Interviewer: The target is a DUF2794 domain-containing protein, with this sequence: MSDVLSFDDHPPARPVLANRPGRDLATIFFDRRELRLILDIYGYMVARGEWRDYAIGQHRDSCTFAVFRRTADGALYRIRKEPALANRQGAYSVVSASGQVLKRGRELAQVLKVFDKKRLRVVD

The starting antibody Fv, numbered sequentially along each chain, is: VH: QVQLVQSGAEVKKPGASVKVSCKASGYTFTNYDINWVRQAPGQGLEWMGDIMVRFGLTQYDKKFQGRVTMTRDTSISTAYMELSRLRSDDTAVYYCARINGYYRDLRSMDVWGQGTTVTVSS VL: DIQMTQSPSFLSASVGDRVTITCRASQGINNYLAWYQQKPEKAPKRLIYAASRLASGVPSRFSGSGSGTEFTLTISSLQPEDFATYYCQQTYSSYYTFGQGTKLEIK

Designer: The structures and binding outcomes here are all predictions, with no experimental measurements behind them.

Interviewer: If M to W at heavy position 52 were made, would the binder lose its grip on the target?

Designer: Yes, its predicted grip loosens greatly, so the start remains the running best. Heavy M52, in CDR-H2, rests against target R32. With tryptophan there, the binder has no reliable placement on the target. Possibly a rigid double ring cannot fit where a slim, flexible methionine does.

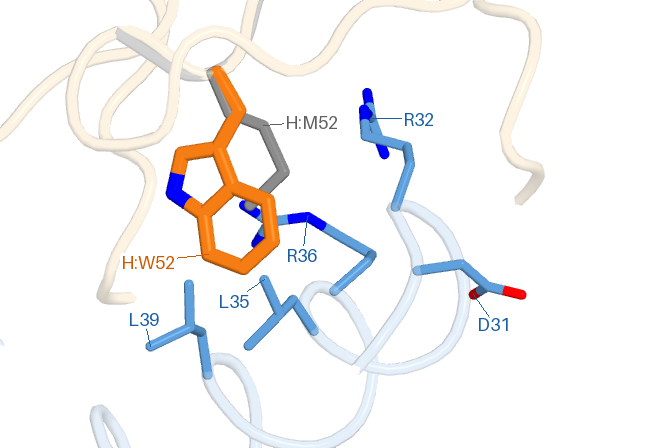
M to W at heavy position 52 is overlaid on the earlier pose near target R32, L35 and R36, with the old side chain gray, the new one orange and target residues blue. The close-ups each come from a single predicted structure, whose polar contacts are dashed; some don't hold up in repeat predictions, and the text doesn't count them.

Interviewer: Gain, loss or no change from R to K at heavy position 104?

Designer: A predicted gain, and this candidate becomes the running best. In CDR-H3, lysine lies against target D40 as arginine does, keeping a positive charge beside an acidic residue. Elsewhere, heavy M52 picks up target L35, while heavy N31 loses its packing with target F7 and heavy Y103 loses target L5. These contacts do not clearly explain the gain.

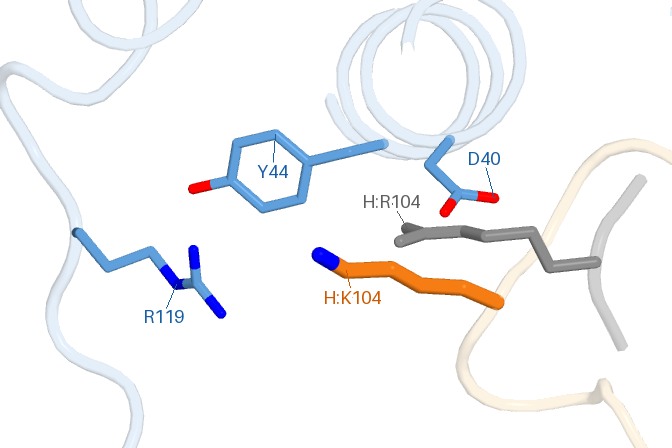
R to K at heavy position 104 is shown with target D40, Y44 and R119.

Interviewer: Tell me what F to M at heavy position 55 does to affinity for the target.

Designer: It lowers predicted affinity sharply, and the phenylalanine stays. Heavy F55, in CDR-H2, nestles against target L35 and I56, a hydrophobic pair from a helix and a strand. The methionine candidate has no dependable bound structure, which suggests that being hydrophobic is not enough here.

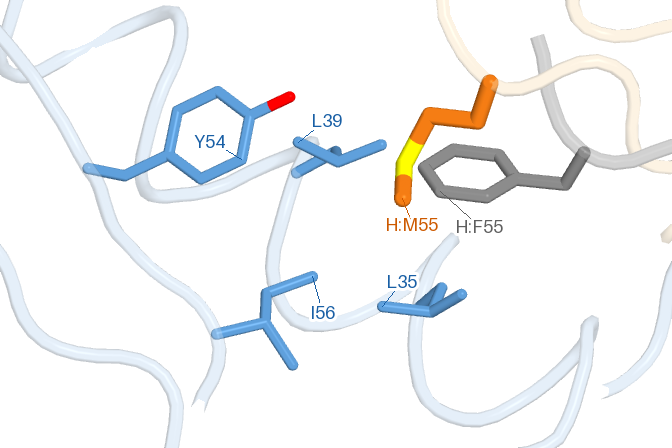
F to M at heavy position 55 is shown with target L35, L39, Y54 and I56.

Interviewer: Would you classify binding after F to L at heavy position 55 as increased, decreased or unchanged?

Designer: Greatly decreased in the prediction, so the running best stands. The contact with target L35 and I56 again gives way to an uncertain placement. Since both a flexible and a branched substitute fail, I infer that this patch favors the broad, flat ring of phenylalanine.

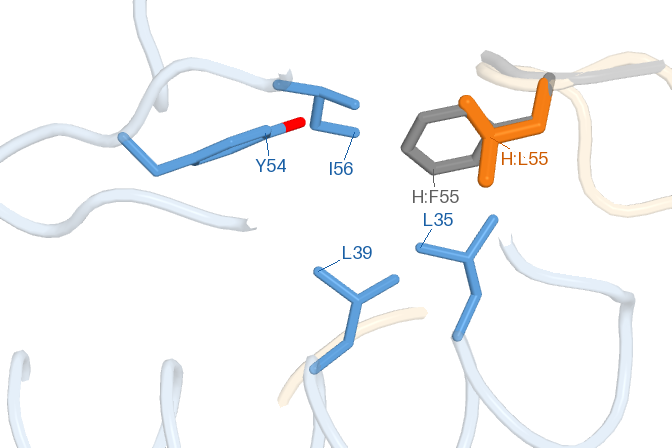
F to L at heavy position 55 is overlaid on the earlier pose beside target L35, L39, Y54 and I56.

Interviewer: Assume three heavy replacements come together: D to K at position 50, R to H at position 54 and L to W at position 57. Is binding predicted to drop?

Designer: Yes, it is predicted to drop steeply, and none is kept. All three sit in CDR-H2. Heavy D50 forms a salt bridge with target R32, heavy L57 leans on that same arginine, and heavy R54 only grazes target D9 and Y54. The candidate finds no convincing position. Lysine may repel target R32 and tryptophan may crowd it, but the effects cannot be separated.

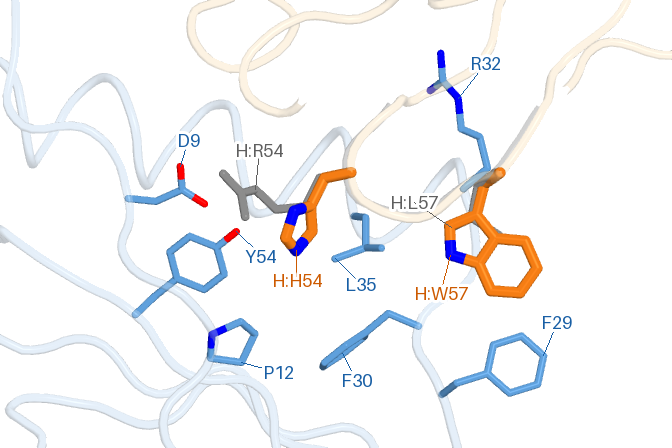
L to W at heavy position 57 and R to H at heavy position 54 are overlaid on the earlier pose near target D9, R32, L35 and Y54.

Interviewer: Do R to N at heavy position 54, F to L at heavy position 55 and R to G at heavy position 98 make the binder stickier?

Designer: No, it is modelled as far less sticky, and all three are discarded. Heavy R54 only brushes the target, and heavy R98, in CDR-H3, has no consistent contact, whereas heavy F55 covers target L35 and I56. No trustworthy complex emerges afterward. The leucine already fails alone, so this says little about the other two replacements.

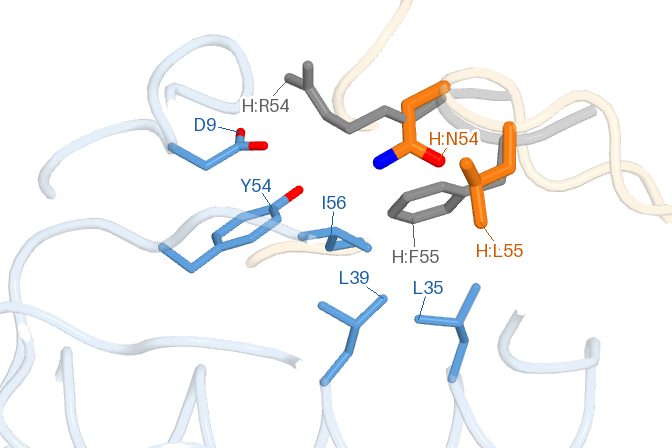
F to L at heavy position 55 and R to N at heavy position 54 are overlaid on the earlier pose near target D9, L35, Y54 and I56.

Interviewer: Would the grip loosen with D to R at heavy position 33, T to I at heavy position 58 and G to T at heavy position 101?

Designer: Yes, the computed grip is much looser, so the running best holds. Heavy D33, in CDR-H1, makes a salt bridge with target R36, and the backbone of heavy G101, in CDR-H3, hydrogen-bonds to the same residue. Heavy T58, in CDR-H2, just reaches target R32. The candidate cannot be placed reliably. Putting a positive charge opposite target R36 is a plausible cause, though it is not isolated.

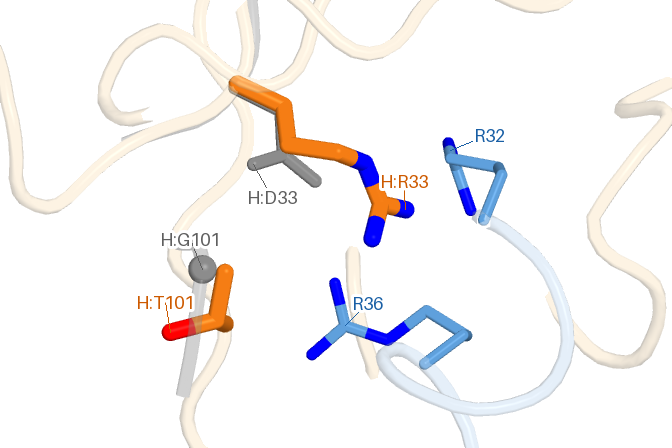
D to R at heavy position 33 and G to T at heavy position 101 are overlaid on the earlier pose with target R32 and R36.

Interviewer: Is Y to P at heavy position 32 a gain, a loss or no change?

Designer: A large predicted loss, and it is not carried forward. Heavy Y32 has no lasting contact with the target, yet proline leaves the binding arrangement unresolved. Lost contacts cannot explain that. Proline may distort CDR-H1 and displace the neighboring heavy D33.

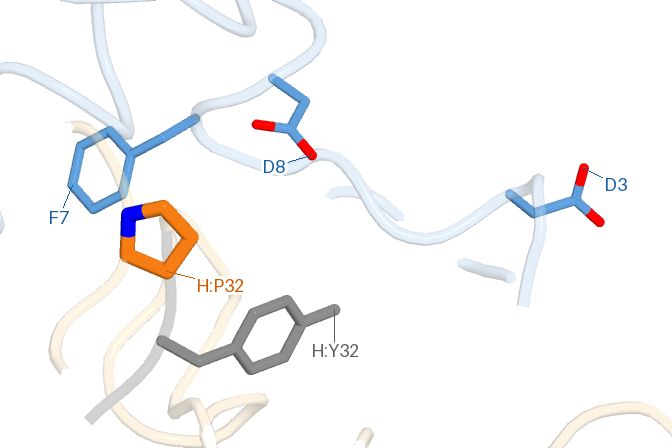
Y to P at heavy position 32 is shown with target D3, F7 and D8.

Interviewer: Tell me what happens to affinity with G to D at heavy position 56, G to L at heavy position 101 and Y to G at heavy position 103.

Designer: Predicted affinity rises, and all three enter the running best. Heavy L101 keeps the backbone hydrogen bond to target R36 and adds packing against target L39. Heavy position 103 gives up its contact with target G43 and only skims target R36 and D40, while heavy position 56 has no steady contact either way. The binder shifts, heavy M52 gains target R36, and heavy K104 leaves target D40. The new hydrophobic pairing of leucines could explain the rise, but no single replacement can take the credit.

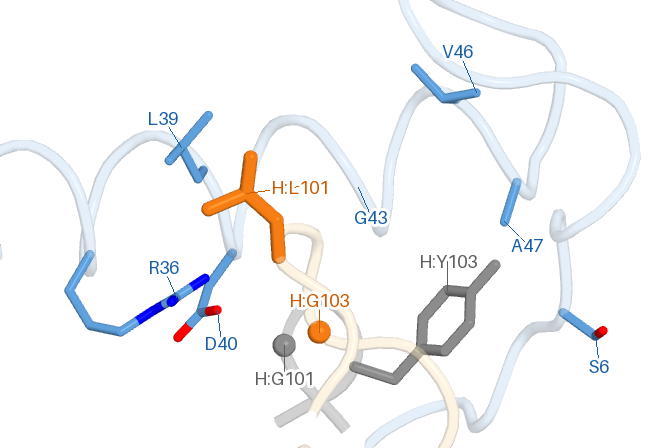
Y to G at heavy position 103 and G to L at heavy position 101 are shown with target R36, L39, D40 and G43.

Interviewer: Classify the effect of R to S at light position 53: is binding increased, decreased or unchanged?

Designer: Essentially unchanged in the prediction, so the arginine stays. Light R53, in CDR-L2, has only a glancing contact with target V4. Serine makes no stable contact, and the binder shifts. That faint touch seems to contribute little.

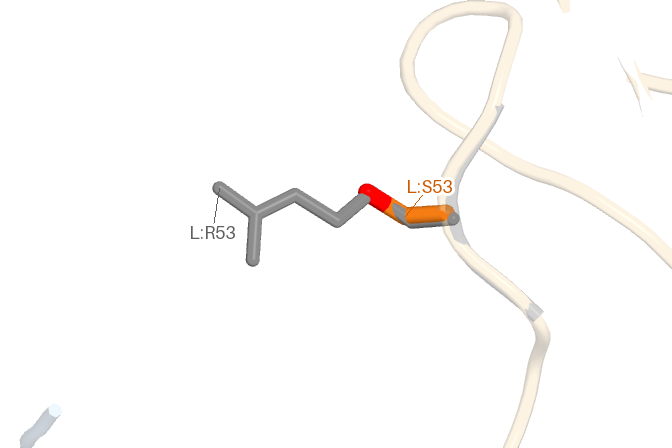
R to S at light position 53 is shown with the old binder overlaid on the new pose and no target residue near enough to draw.

Interviewer: Suppose T to V at heavy position 58, R to L at heavy position 107 and Y to F at light position 32 are introduced. Is binding expected to drop?

Designer: Yes, it is expected to fall a long way, and none is retained. Heavy R107, in CDR-H3, forms a salt bridge with target D40 and lies against target R36 despite their like charges. Heavy T58 hardly meets target R32, and light Y32, in CDR-L1, has no regular partner. The candidate lacks a credible bound position. Losing the salt bridge may outweigh any relief from repulsion, although the other replacements could contribute.

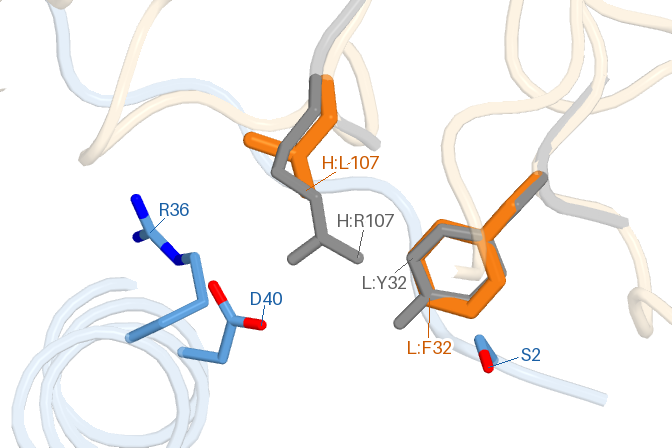
R to L at heavy position 107 and Y to F at light position 32 are overlaid on the earlier pose with target S2, R36 and D40.

Interviewer: Does M to E at heavy position 52 make the binder stickier?

Designer: No, it is predicted to be much less sticky, and methionine remains. Heavy M52 now fits against target R32, L35 and R36, while glutamate yields no settled complex. An acid near two arginines looks attractive, but burying a charge beside a leucine is costly. Taken with the tryptophan result, this suggests a need for a slender, nonpolar side chain.

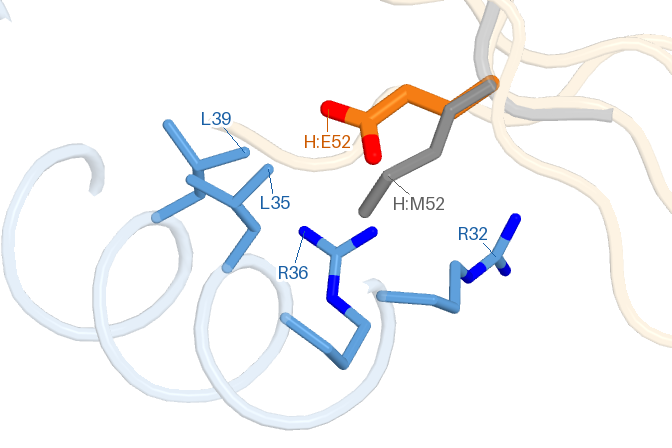
M to E at heavy position 52 is overlaid on the earlier pose among target R32, L35, R36 and L39.

Interviewer: If T to P at heavy position 58 were made, would the binder lose grip?

Designer: No, its modelled grip tightens, making this the running best. Threonine and proline both only graze target R32, and heavy M52 loses its packing with target L35, so the contacts do not account for the improvement. Proline may steady the backbone of CDR-H2 in a useful shape.

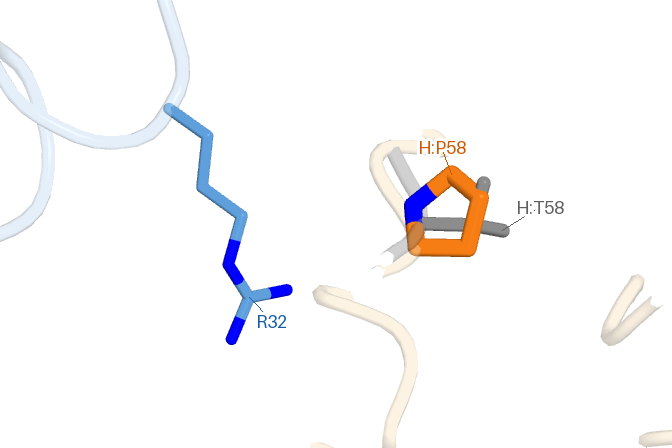
T to P at heavy position 58 is shown with target R32.

Interviewer: Gain, loss or no change from T to R at heavy position 28?

Designer: No appreciable change is predicted, so threonine is kept. Heavy T28, in CDR-H1, has no persistent contact, and arginine only just reaches target D3. Opposite charges meeting so lightly probably add little.

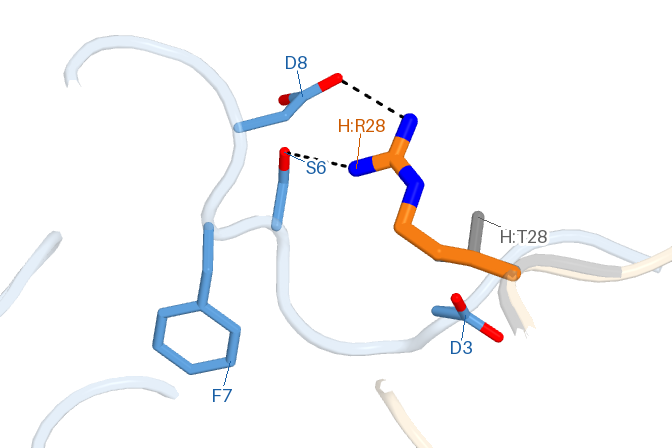
T to R at heavy position 28 is shown near target D3, S6, F7 and D8, with the old binder overlaid on the new pose.

Interviewer: Tell me what P to T at heavy position 58, L to P at heavy position 101 and K to R at heavy position 104 do to affinity.

Designer: They lower computed affinity greatly, and the running best is unaltered. Heavy position 58 still skims target R32, but heavy P101 retains only a trace of leucine's contact with target L39. Heavy position 104 trades target S6 for target A47. As the binder moves, heavy M52 swaps target R36 for L35, and heavy L57 loses its backbone hydrogen bond to target R32. Two earlier favorable replacements are undone here, so the new proline cannot be blamed alone.

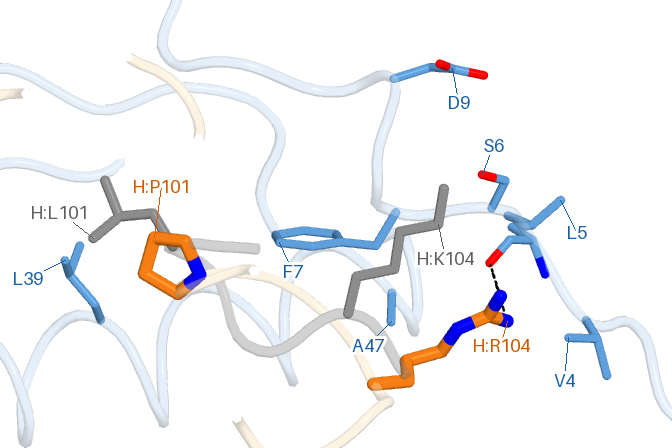
K to R at heavy position 104 and L to P at heavy position 101 are shown with target S6, F7, L39 and A47.

Interviewer: With Y to G at heavy position 102, is binding increased, decreased or unchanged?

Designer: Predicted binding is greatly decreased, so tyrosine stays. Heavy Y102, in CDR-H3, sits among target F7, L39, Y42 and Y54 and hydrogen-bonds to the last of these. Glycine manages only faint contacts, including with target F7 and L39. The binder repositions, with heavy L101 meeting target F7 and heavy K104 gaining packing and a backbone-to-backbone hydrogen bond with target L5. These apparently cannot make up for a ring lodged in a largely aromatic patch.

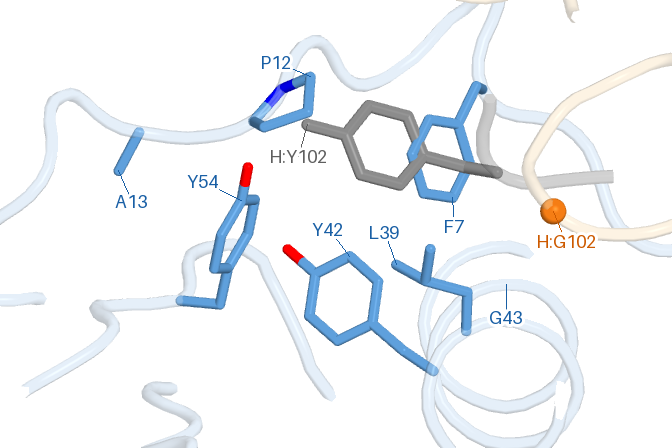
Y to G at heavy position 102 is shown with target F7, L39, Y42 and Y54.

Interviewer: Assume L to F at heavy position 57 is introduced. Is binding predicted to drop?

Designer: Yes, it is predicted to drop, and leucine is retained. Both residues lie against target R32 and make a backbone hydrogen bond to it. Phenylalanine also reaches target D31 and L35, but the binder shifts and heavy Y102 loses target F7. The larger ring may win local contacts at the expense of the fit elsewhere.

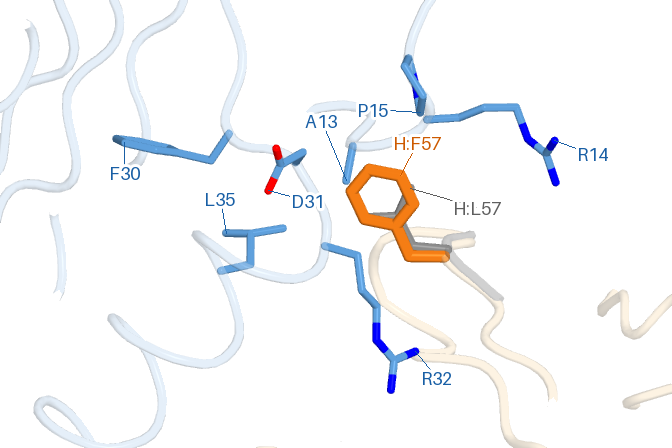
L to F at heavy position 57 is shown near target D31, R32 and L35, with the old binder overlaid on the new pose.

Interviewer: Which candidate is best overall?

Designer: The one with five heavy replacements: G to D at position 56, T to P at position 58, G to L at position 101, Y to G at position 103 and R to K at position 104. It is predicted to bind far better than the start, and its interface is modelled with confidence.

Its sequence is: VH: QVQLVQSGAEVKKPGASVKVSCKASGYTFTNYDINWVRQAPGQGLEWMGDIMVRFDLPQYDKKFQGRVTMTRDTSISTAYMELSRLRSDDTAVYYCARINLYGKDLRSMDVWGQGTTVTVSS VL: DIQMTQSPSFLSASVGDRVTITCRASQGINNYLAWYQQKPEKAPKRLIYAASRLASGVPSRFSGSGSGTEFTLTISSLQPEDFATYYCQQTYSSYYTFGQGTKLEIK

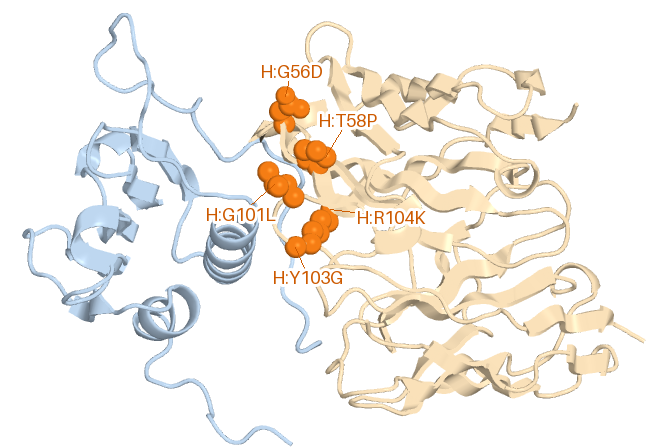
The whole final complex shows the target in pale blue and the binder in pale orange, with side chains that differ from the start as orange spheres.

Interviewer: What does this target want from a binder?

Designer: The predictions favor heavy CDR-H2 and CDR-H3 covering the target's helical surface from R32 to Y42. They favor two aromatic anchors: heavy F55 against target L35 and I56, and heavy Y102 among target F7, L39, Y42 and Y54. Around these go medium-sized nonpolar side chains, with heavy M52 against target R32 and R36, heavy L57 against target R32, and heavy L101 against target L39. Complementary charges pair heavy D50 with target R32 and heavy R107 with target D40, though the outcomes supporting these two and heavy L101 all involve combined replacements. Heavy P58 and K104 each improve predicted binding for less obvious reasons.

The predictions disfavor removing either aromatic ring, adding bulk at heavy position 52 or 57, placing an acid at heavy position 52, or putting proline at heavy position 32. More tentatively, they argue against removing the charge at heavy position 107 or making heavy position 33 or 50 positive opposite the target's arginines.